An aspartate, set in a loop between an alanine and a histidine, marked the site studied on a 3-keto-disaccharide hydrolase domain-containing protein from Planctomycetaceae. The binder was a 79-residue helical minibinder with an aspartate-rich N-terminal tail.

Target sequence: MKTFLFSTAVLVCFSSLVQAEPQTKPILSDQFERSEKDEAKEQVGNGWTTNSKSRAMGDKQVDLQDGTLVVKISPRADHAVTVVHQLDFADCCVKFRFQIADKHQLGFNFSDPELKTVHAGHIAGVKVTTNRLAVEDHKYGNFEIERYNRKKAGADKKEIAKEVAPYNRAEKISITPDQWHEMVIVIEGDRITATVDGKQTISHQSPGFAHSTKRKIAFSVPKEAVIDDVTIWDVAKP

Starting binder: DDDDDDDDDDDEFAMRRLARKLVESGASEDEIISRIINFAVQKGFAPDELKELVQELLGAYGIDKDKIQKGLQEFEKRQ

Predicted complex (target, then binder):
Amino acid sequence: MKTFLFSTAVLVCFSSLVQAEPQTKPILSDQFERSEKDEAKEQVGNGWTTNSKSRAMGDKQVDLQDGTLVVKISPRADHAVTVVHQLDFADCCVKFRFQIADKHQLGFNFSDPELKTVHAGHIAGVKVTTNRLAVEDHKYGNFEIERYNRKKAGADKKEIAKEVAPYNRAEKISITPDQWHEMVIVIEGDRITATVDGKQTISHQSPGFAHSTKRKIAFSVPKEAVIDDVTIWDVAKP
Amino acid sequence: DDDDDDDDDDDEFAMRRLARKLVESGASEDEIISRIINFAVQKGFAPDELKELVQELLGAYGIDKDKIQKGLQEFEKRQ
């Protein structure tokens, strides 16, 4: 069979069965092996920020505990907890360990605050629950600015869902609540592949994923999650 | 800093945003309780889910626990 390894970064990533991780130096690595100076504050460190000041009236929602990052929403929060890092890449490999309770969700989002054709710079996201894994194109899907404005103006939710459906993909999975799992997310051009525990995988191709300026990543936590061993590689050509 | 709003369509977070707006505007405890329960009725929240959420949310703002419970009991009677 002729190889399909022409100009498509997605095929290269898919064919990376020999190496699950890039051999280059990560652009972010955090094992959370530290503690806050003041246990009452969110002194996360290592360039992380949160939305607790703006969206939770300053309540502590993120805690460094036993070498992990523990996230729990405040009752006063009016938005899911975000844990944010500034970065600069187009393609990437993201790896982290996580725990979630049954029915809880953990999201990992990519954005460019300078991108004005979407709400809040949203490009793409991966969402996981104990029974679902989803990959979403935010740039052309739910957060495309004209569609977002129509939603805020009261557009029919069923019509919006039909419009965005081609930009999203979800698969049924099964993982045990309150146990450690590993997420791997790979962006290669217009394809995102997300894999849980090396075997429960989803792959989706959508034009928004090819956006060349991812400038921010964020964990999104609507209830609670525990996160550890975050590593991110820029997999652009050296 | 701008937060993302990828939960804009979540009625629970919309209720949380209404509560925060009312608290920050200086609304009375009775007004806050009434407005949050009316929001829940209009959105069709299940009574059991709503009771737990409202108690936790409004309690976190320091609203009188007995007033919250009274408002929730009145909501149940309207069901």
């Amino acid at each position: 069979m002729k190889t399909f390894l022409f100009s498509t970064a997605v095929l290269v990533c898919f064919s990376s069965l020999v190496q699950a991780e890039p051999q280059t130096k990560p652009i972010l690595s955090d094992q959370f092996e530290r503690s806050e100076k003041d246990e009452a504050k969110e002194q996360v460190g290592n360039g992380w920020t949160t939305n607790s000041k703006s969206r939770a009236m300053g309540d502590k929602q993120v805690d460094l505990q036993d070498g992990t990052l523990v996230v729990k929403i405040s009752p006063r929060a009016d938005h899911a907890v975000t844990v944010v890092h500034q970065l600069d890449f187009a393609d990437c490999c993201v790896k982290f360990r996580f725990q979630i309770a049954d029915k809880h969700q953990l999201g990992f989002n990519f954005s460019d605050p300078e991108l004005k054709t979407v709400h809040a710079g949203h490009i793409a996201g991966v969402k996981v629950t104990t029974n679902r894994l989803a990959v979403e194109d935010h740039k052309y899907g739910n957060f495309e600015i004209e569609r977002y404005n129509r939603k805020k103006a009261g557009a029919d939710k069923k019509e919006i869902a039909k419009e965005v459906a081609p930009y999203n993909r979800a698969e049924k999975i099964s993982i045990t609540p309150d146990q450690w799992h590993e997420m791997v997310i790979v962006i290669e051009g217009d394809r995102i592949t997300a894999t849980v525990d090396g075997k429960q995988t989803i792959s989706h191709q959508s034009p928004g994923f090819a956006h060349s300026t991812k400038r921010k990543i964020a964990f999104s936590v609507p209830k609670e999650a525990v996160i550890d061993d975050v590593t991110i590689w820029d997999v652009a050509k050296p | 800093d701008d937060d993302d709003d990828d939960d804009d369509d979540d009625d629970e977070f919309a209720m949380r945003r209404l509560a925060r707006k009312l608290v920050e505007s200086g609304a009375s405890e009775d007004e806050i309780i009434s407005r949050i329960i009316n929001f829940a009725v209009q959105k069709g929240f299940a009574p059991d889910e709503l009771k737990e959420l409202v108690q936790e949310l409004l309690g976190a703002y320091g609203i009188d626990k007995d007033k919250i419970q009274k408002g929730l009991q009145e909501f149940e009677k309207r069901q």

That aspartate, target D78, lay in a loop stretch from I73 to H79, facing binder helices 1 and 3. Each variant was compared with the parent, the best design up to that point. All structures, gains, losses and neutral effects were computational estimates, not measurements.

## Variant 1: D5T/D8L/F13N/R20L

In the binder's tail, D5 grazed the target and D8 hydrogen-bonded to target Y148. On helix 1, F13 nestled against target I73, D78, H79, A80 and P222, while R20 bonded to the target's S54 backbone and formed a salt bridge with D78. With these mutations, predicted binding fell sharply. No reliable pose emerged, so contacts could not explain the loss or assign it to one mutation.

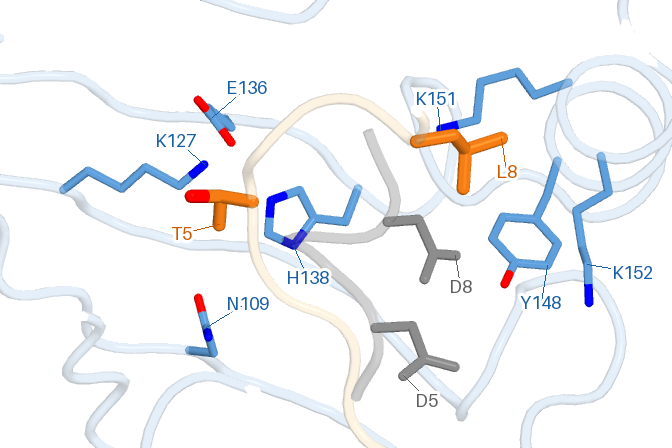
D5T/D8L is overlaid on the parent's pose, with old side chains gray, new ones orange and target residues, including K127, H138 and Y148, blue. The close-ups each come from a single predicted structure, whose polar contacts are dashed; the text goes by what most predictions agree on, which may be fewer bonds.

## Variant 2: Y61T

Y61, on binder helix 3, lay against target M57 and R76 and hydrogen-bonded to the R76 backbone. In brief, the prediction for Y61T was much worse. Threonine kept no stable contact, and binder R16 and A60 also lost some packing. The shorter side chain probably could not span the gap.

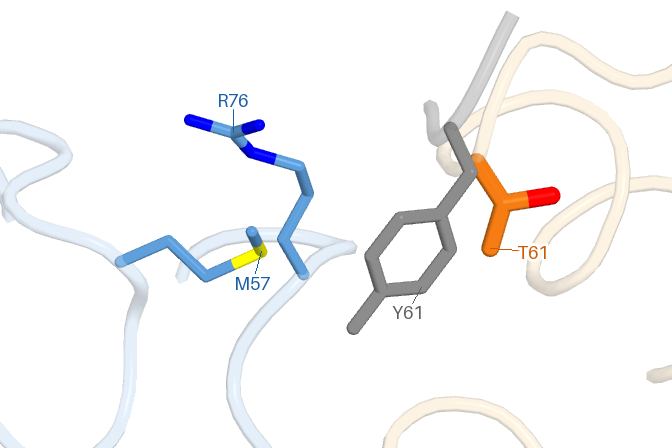
Y61T is shown with target M57 and R76.

## Variant 3: D6W/D7H/E12Y/E56Q

Binder D6 brushed target S220, D7 engaged target H79 and A80, E12 paired with target K223, and E56 rested on target P75. The set was a predicted downgrade. W6 gained packing around target N109, K127 and H138, but the other three positions largely disengaged. Those losses, including the salt bridge, may have outweighed the new packing.

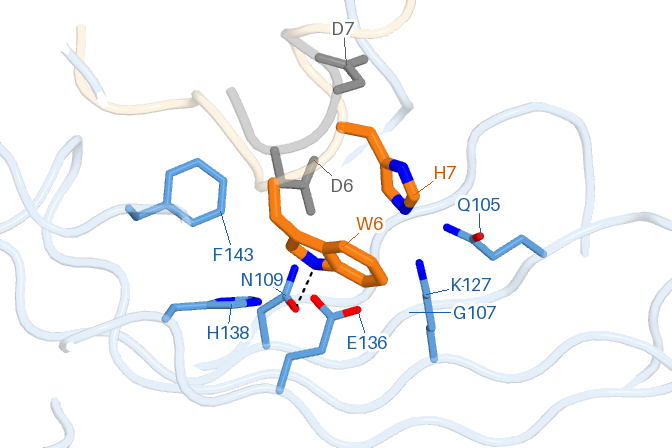
D6W/D7H is shown with target Q105, N109, K127 and H138.

## Variant 4: R20Y

Binder R20 bonded to the target's S54 backbone and paired with D78, although it sat near the like charge of target R55. When it became tyrosine, modelled binding dropped steeply. Y20 kept the backbone bond and packed against target R55, M57 and D78, but could not form the salt bridge. Charge pairing apparently mattered more than added packing or relief of repulsion.

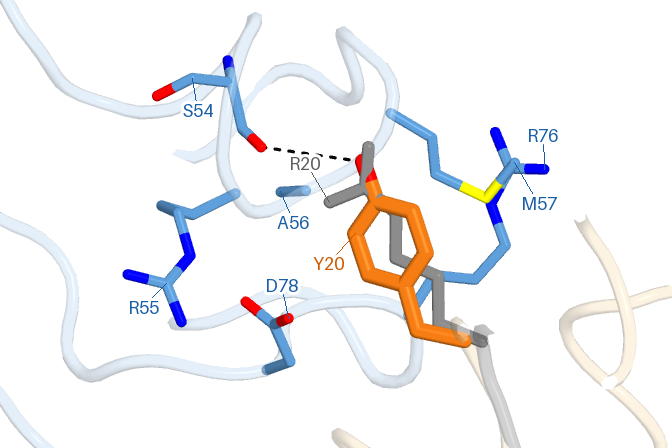
R20Y is shown with target S54, R55, M57 and D78.

## Variant 5: D8W

D8, in the binder's tail, hydrogen-bonded to target Y148. In a word, the predicted effect of D8W was neutral. Tryptophan found no lasting partner, and binder Y61 lost its bond to the target's R76 backbone. Both bonds seemed dispensable, suggesting that Y61T had suffered mainly from lost packing.

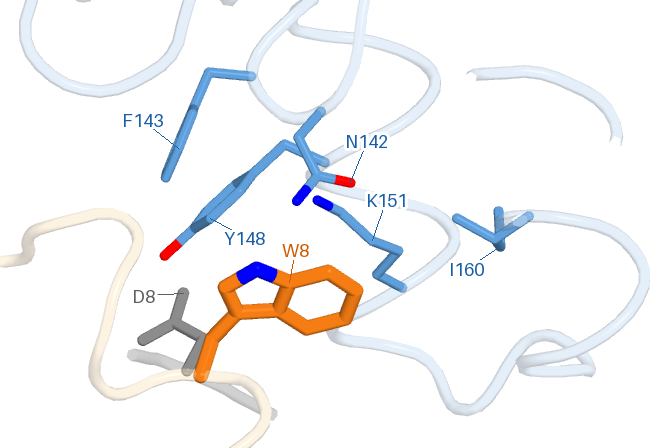
D8W is shown with target F143, Y148 and K151.

## Variant 6: D1S/D5A/F13W/R17S

Binder D1 and D5 made little or no contact, F13 occupied the patch between target I73 and P222, and R17 packed against target D78 and bonded to its backbone. The combination was a major downgrade in predicted binding. W13 no longer packed against target P222, while S17 still bonded to D78. Despite some new contacts, binder E12 lost its salt bridge and R16 its bond to target S74. The larger ring may have displaced helix 1, but it was not tested alone.

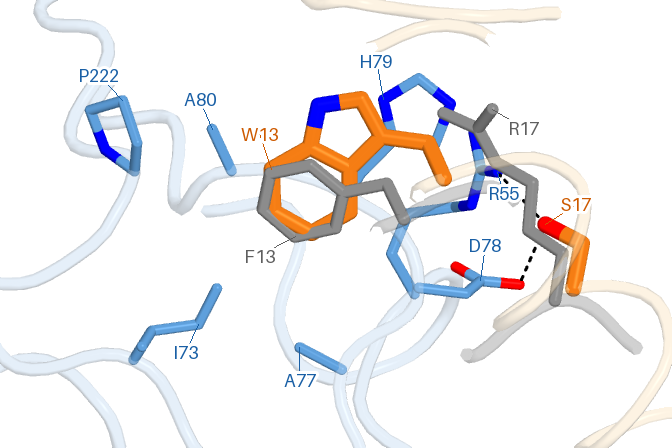
F13W/R17S is shown with target I73, D78, H79 and P222.

## Variant 7: D7N

Binder D7 leaned on target H79 and hydrogen-bonded to the A80 backbone. With asparagine there, computed binding stayed about level. N7 kept the bond without the packing, implying that a negative charge was unnecessary here.

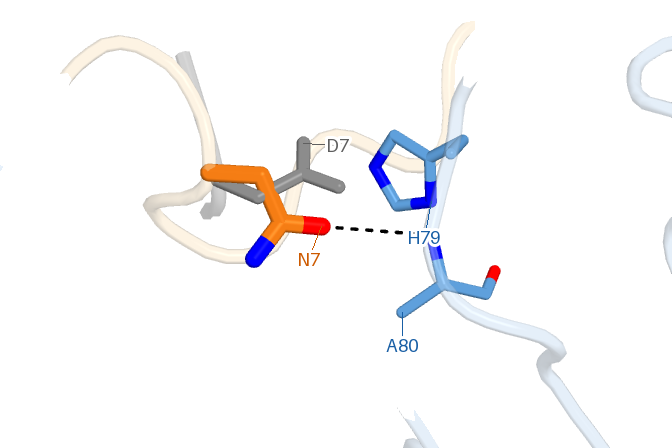
D7N is shown with target H79 and A80.

## Variant 8: D2N/D3A/F13L/L57I

Binder D2 had no stable partner, D3 engaged target N51 and R55, F13 filled its patch, and L57 skimmed target P75. The prediction, in a word, was worse. A3 kept only glancing contacts, L13 packed against target H79 alone, and binder R16 lost its bonds to the target's P75 and A77 backbones. Leucine probably underfilled the patch, though the other mutations may have contributed.

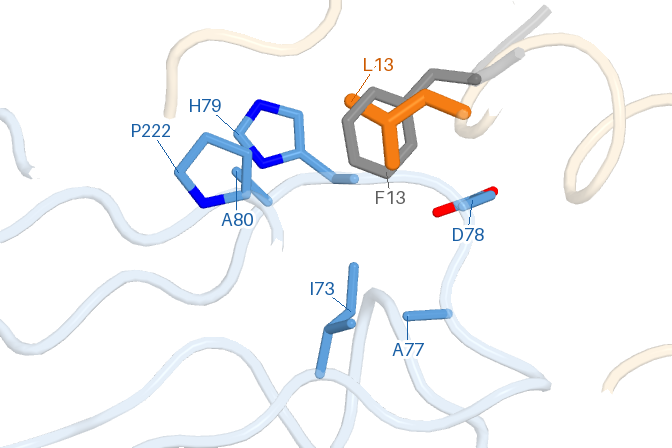
F13L is shown with target I73, H79, A80 and P222.

## Variant 9: L57M

L57, on binder helix 3, made only marginal contact with target P75. L57M was an upgrade to predicted binding and became the parent. Methionine touched P75 just as lightly, so direct contact did not explain the gain. Binder D5 newly engaged target Y148 and binder D8 paired with target K152, while E56 eased off target P75. The flexible side chain may have let the binder settle differently.

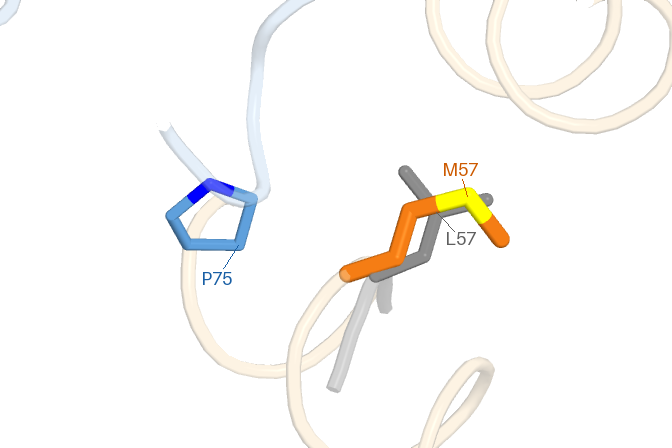
Binder L57M is shown with target P75.

## Variant 10: D9Y

In the new parent, binder D9 only brushed target K151 and K157. When it became tyrosine, predicted binding held steady, and the parent was retained. The pose shifted and Y9 lay against target Q105, P222 and K223, but binder D5, D7 and D8 lost contacts. The gains and losses plausibly cancelled.

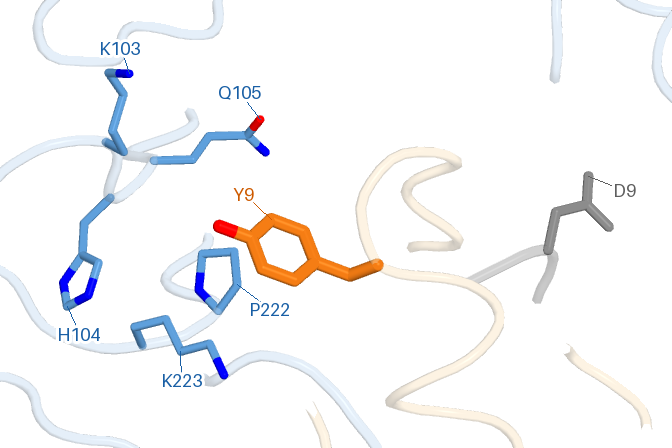
D9Y is shown with target Q105, P222 and K223, with the parent overlaid on the new pose.

## Variant 11: D9Y/I33V/E56F/A60G

Binder D9 was barely engaged, and I33, on helix 2, had no stable target contact. On helix 3, E56 grazed target P75 and A60 rested on target P75 and R76. The predicted verdict was better, and all four mutations entered the parent.

In a shifted pose, F56 covered target I73, S74 and P75, and Y9 met target Q105 and P222. G60 touched only lightly, and V33 remained uninvolved. Aromatic rings pack well against proline, and D9Y alone had been neutral, making F56 a plausible but unisolated contributor.

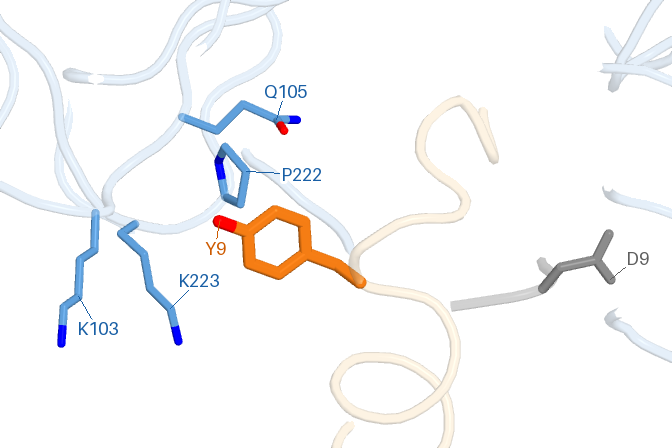
D9Y is shown with target K103, Q105 and P222, with the previous parent overlaid on the new pose.

## Variant 12: D5R/D8S/R16Y/F56A

Binder D5 and D8 made glancing contacts, R16 hydrogen-bonded to the target's S74 and A77 backbones, and F56 covered target I73 to P75. These mutations amounted to a large predicted downgrade. Y16 kept packing but lost both bonds, A56 scarcely reached target P75, and binder R20 lost its backbone bonds. The two tail positions gained nothing. A loosened hold on the target loop by both helices was the likely cause.

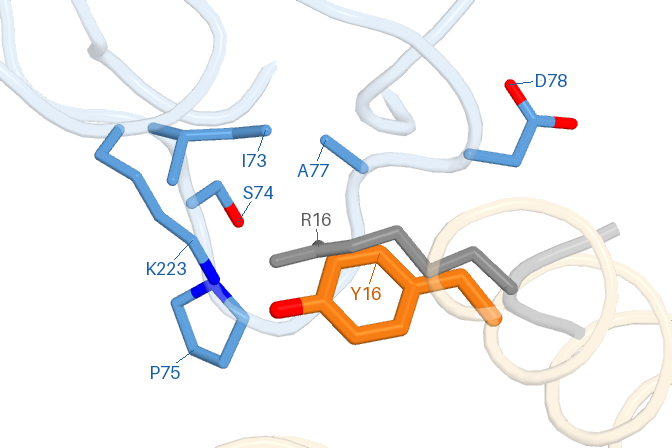
R16Y is shown with target S74, P75, A77 and D78.

## Variant 13: D7T/Y9F/R17H/Y61W

Binder D7 skimmed target N142, and Y9 lay on target Q105 and P222. R17 and Y61 made packing contacts and backbone bonds with target D78 and R76, respectively. With all four replaced, modelled binding stayed about the same, and the parent was kept.

T7 bonded to target H79, and F9 moved to target Y148, K151 and K152. H17 hydrogen-bonded to target D78, while W61 packed against target M57 and R76. The two helical replacements seemingly preserved the roles of the originals.

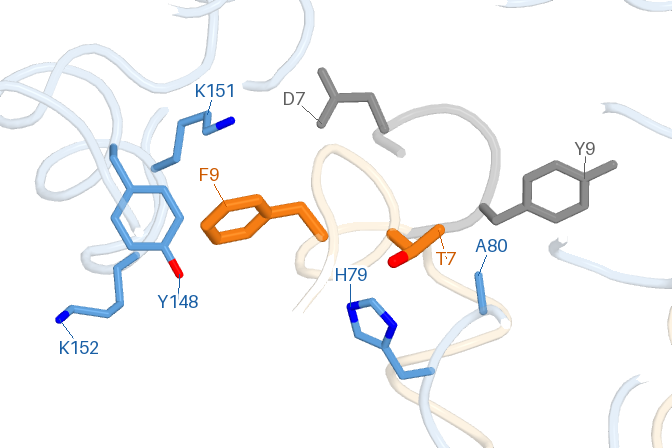
D7T/Y9F is shown with target H79, Y148, K151 and K152, with the parent overlaid on the new pose.

## Variant 14: D3E/R16Y/F56K/Y61N

The backbone of binder D3 bonded to target H79, while R16, F56 and Y61 lined the target loop from I73 to D78. Put briefly, predicted binding was far worse. The E3 backbone bonded to target H119 instead, Y16 packed without hydrogen bonds, and K56 and N61 merely grazed target P75. Losing arginine's donors along with both helix 3 rings probably stripped away much of the loop interface.

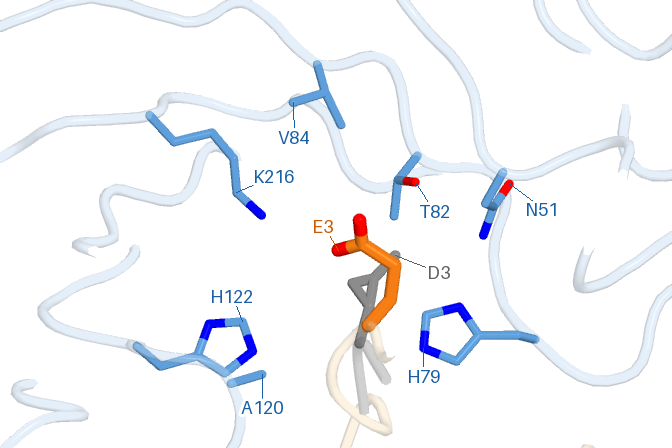
D3E is shown with target N51, H79, T82 and H122.

## Variant 15: Y9S

Binder Y9 packed against target Q105 and P222. Y9S proved a neutral mutation for predicted binding and was not carried forward. Serine only brushed target K157, and binder R16 was no longer close to the like charge of target K223. The ring apparently added little net benefit.

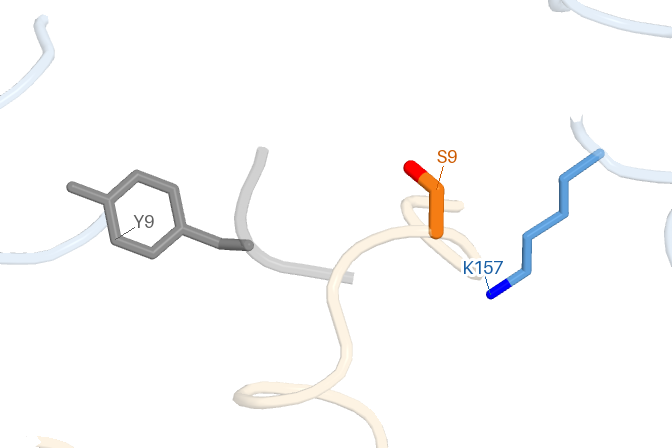
Y9S is shown with target K157, with the parent overlaid on the new pose.

## Variant 16: D5T/R16Y/R20N/E24L

Binder D5 and E24 touched the target lightly, R16 bonded to its S74 and A77 backbones, and R20 linked its S54 and R55 backbones with D78. With these mutations, computed binding went down. T5 gained hydrogen bonds and packing around target N109, and L24 met target M57. However, Y16 and N20 lost the arginines' polar contacts. New contacts at the periphery may have compensated only in part.

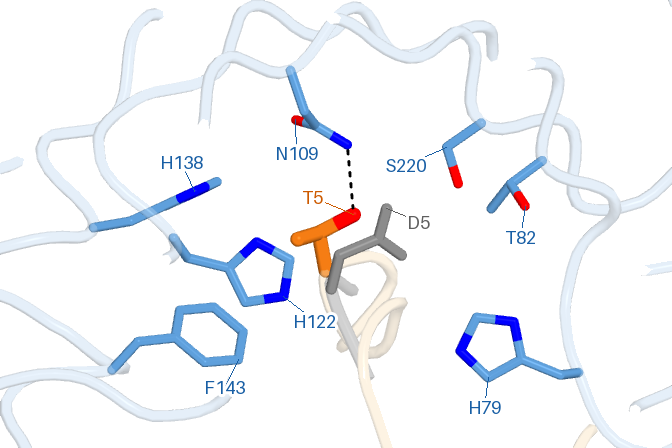
D5T is shown with target N109, H122, H138 and F143.

## Final design and target preferences

Variant 11 was the best design. It carried D9Y/I33V/E56F/L57M/A60G, had a confidently modelled interface and was predicted to bind far better than the starting binder.

Final binder: DDDDDDDDYDDEFAMRRLARKLVESGASEDEIVSRIINFAVQKGFAPDELKELVQFMLGGYGIDKDKIQKGLQEFEKRQ

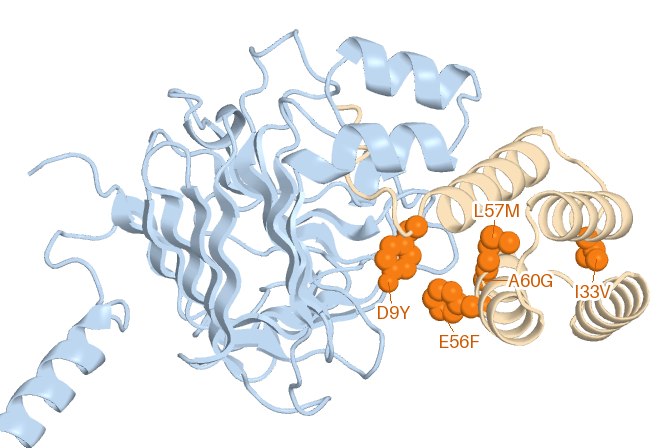
The final complex is shown with the target pale blue, the binder pale orange and side chains that differ from the start as orange spheres.

The predictions favored a binder that held the target's I73 to A80 segment with two helices. On helix 1, the clearest preference was arginine at position 20, paired with target D78. Phenylalanine at 13 fitted the patch between target I73 and P222, and arginine at 16 donated hydrogen bonds to the loop backbone, although both were changed only alongside other mutations. Position 17 accepted histidine, still bonded to D78, in one combination. Both variants that lost the salt bridge from binder E12 to target K223 fared worse, but neither isolated it.

On helix 3, the predictions favored a large aromatic residue at 61 against target R76, methionine at 57 and, less certainly, phenylalanine at 56 over target P75. Tail positions 7 to 9 tolerated the single mutations tried. The changes to avoid were removing the charge at 20, shortening 61, resizing the ring at 13, placing tyrosine at 16, and trading contacts with the target loop for extra packing by the tail.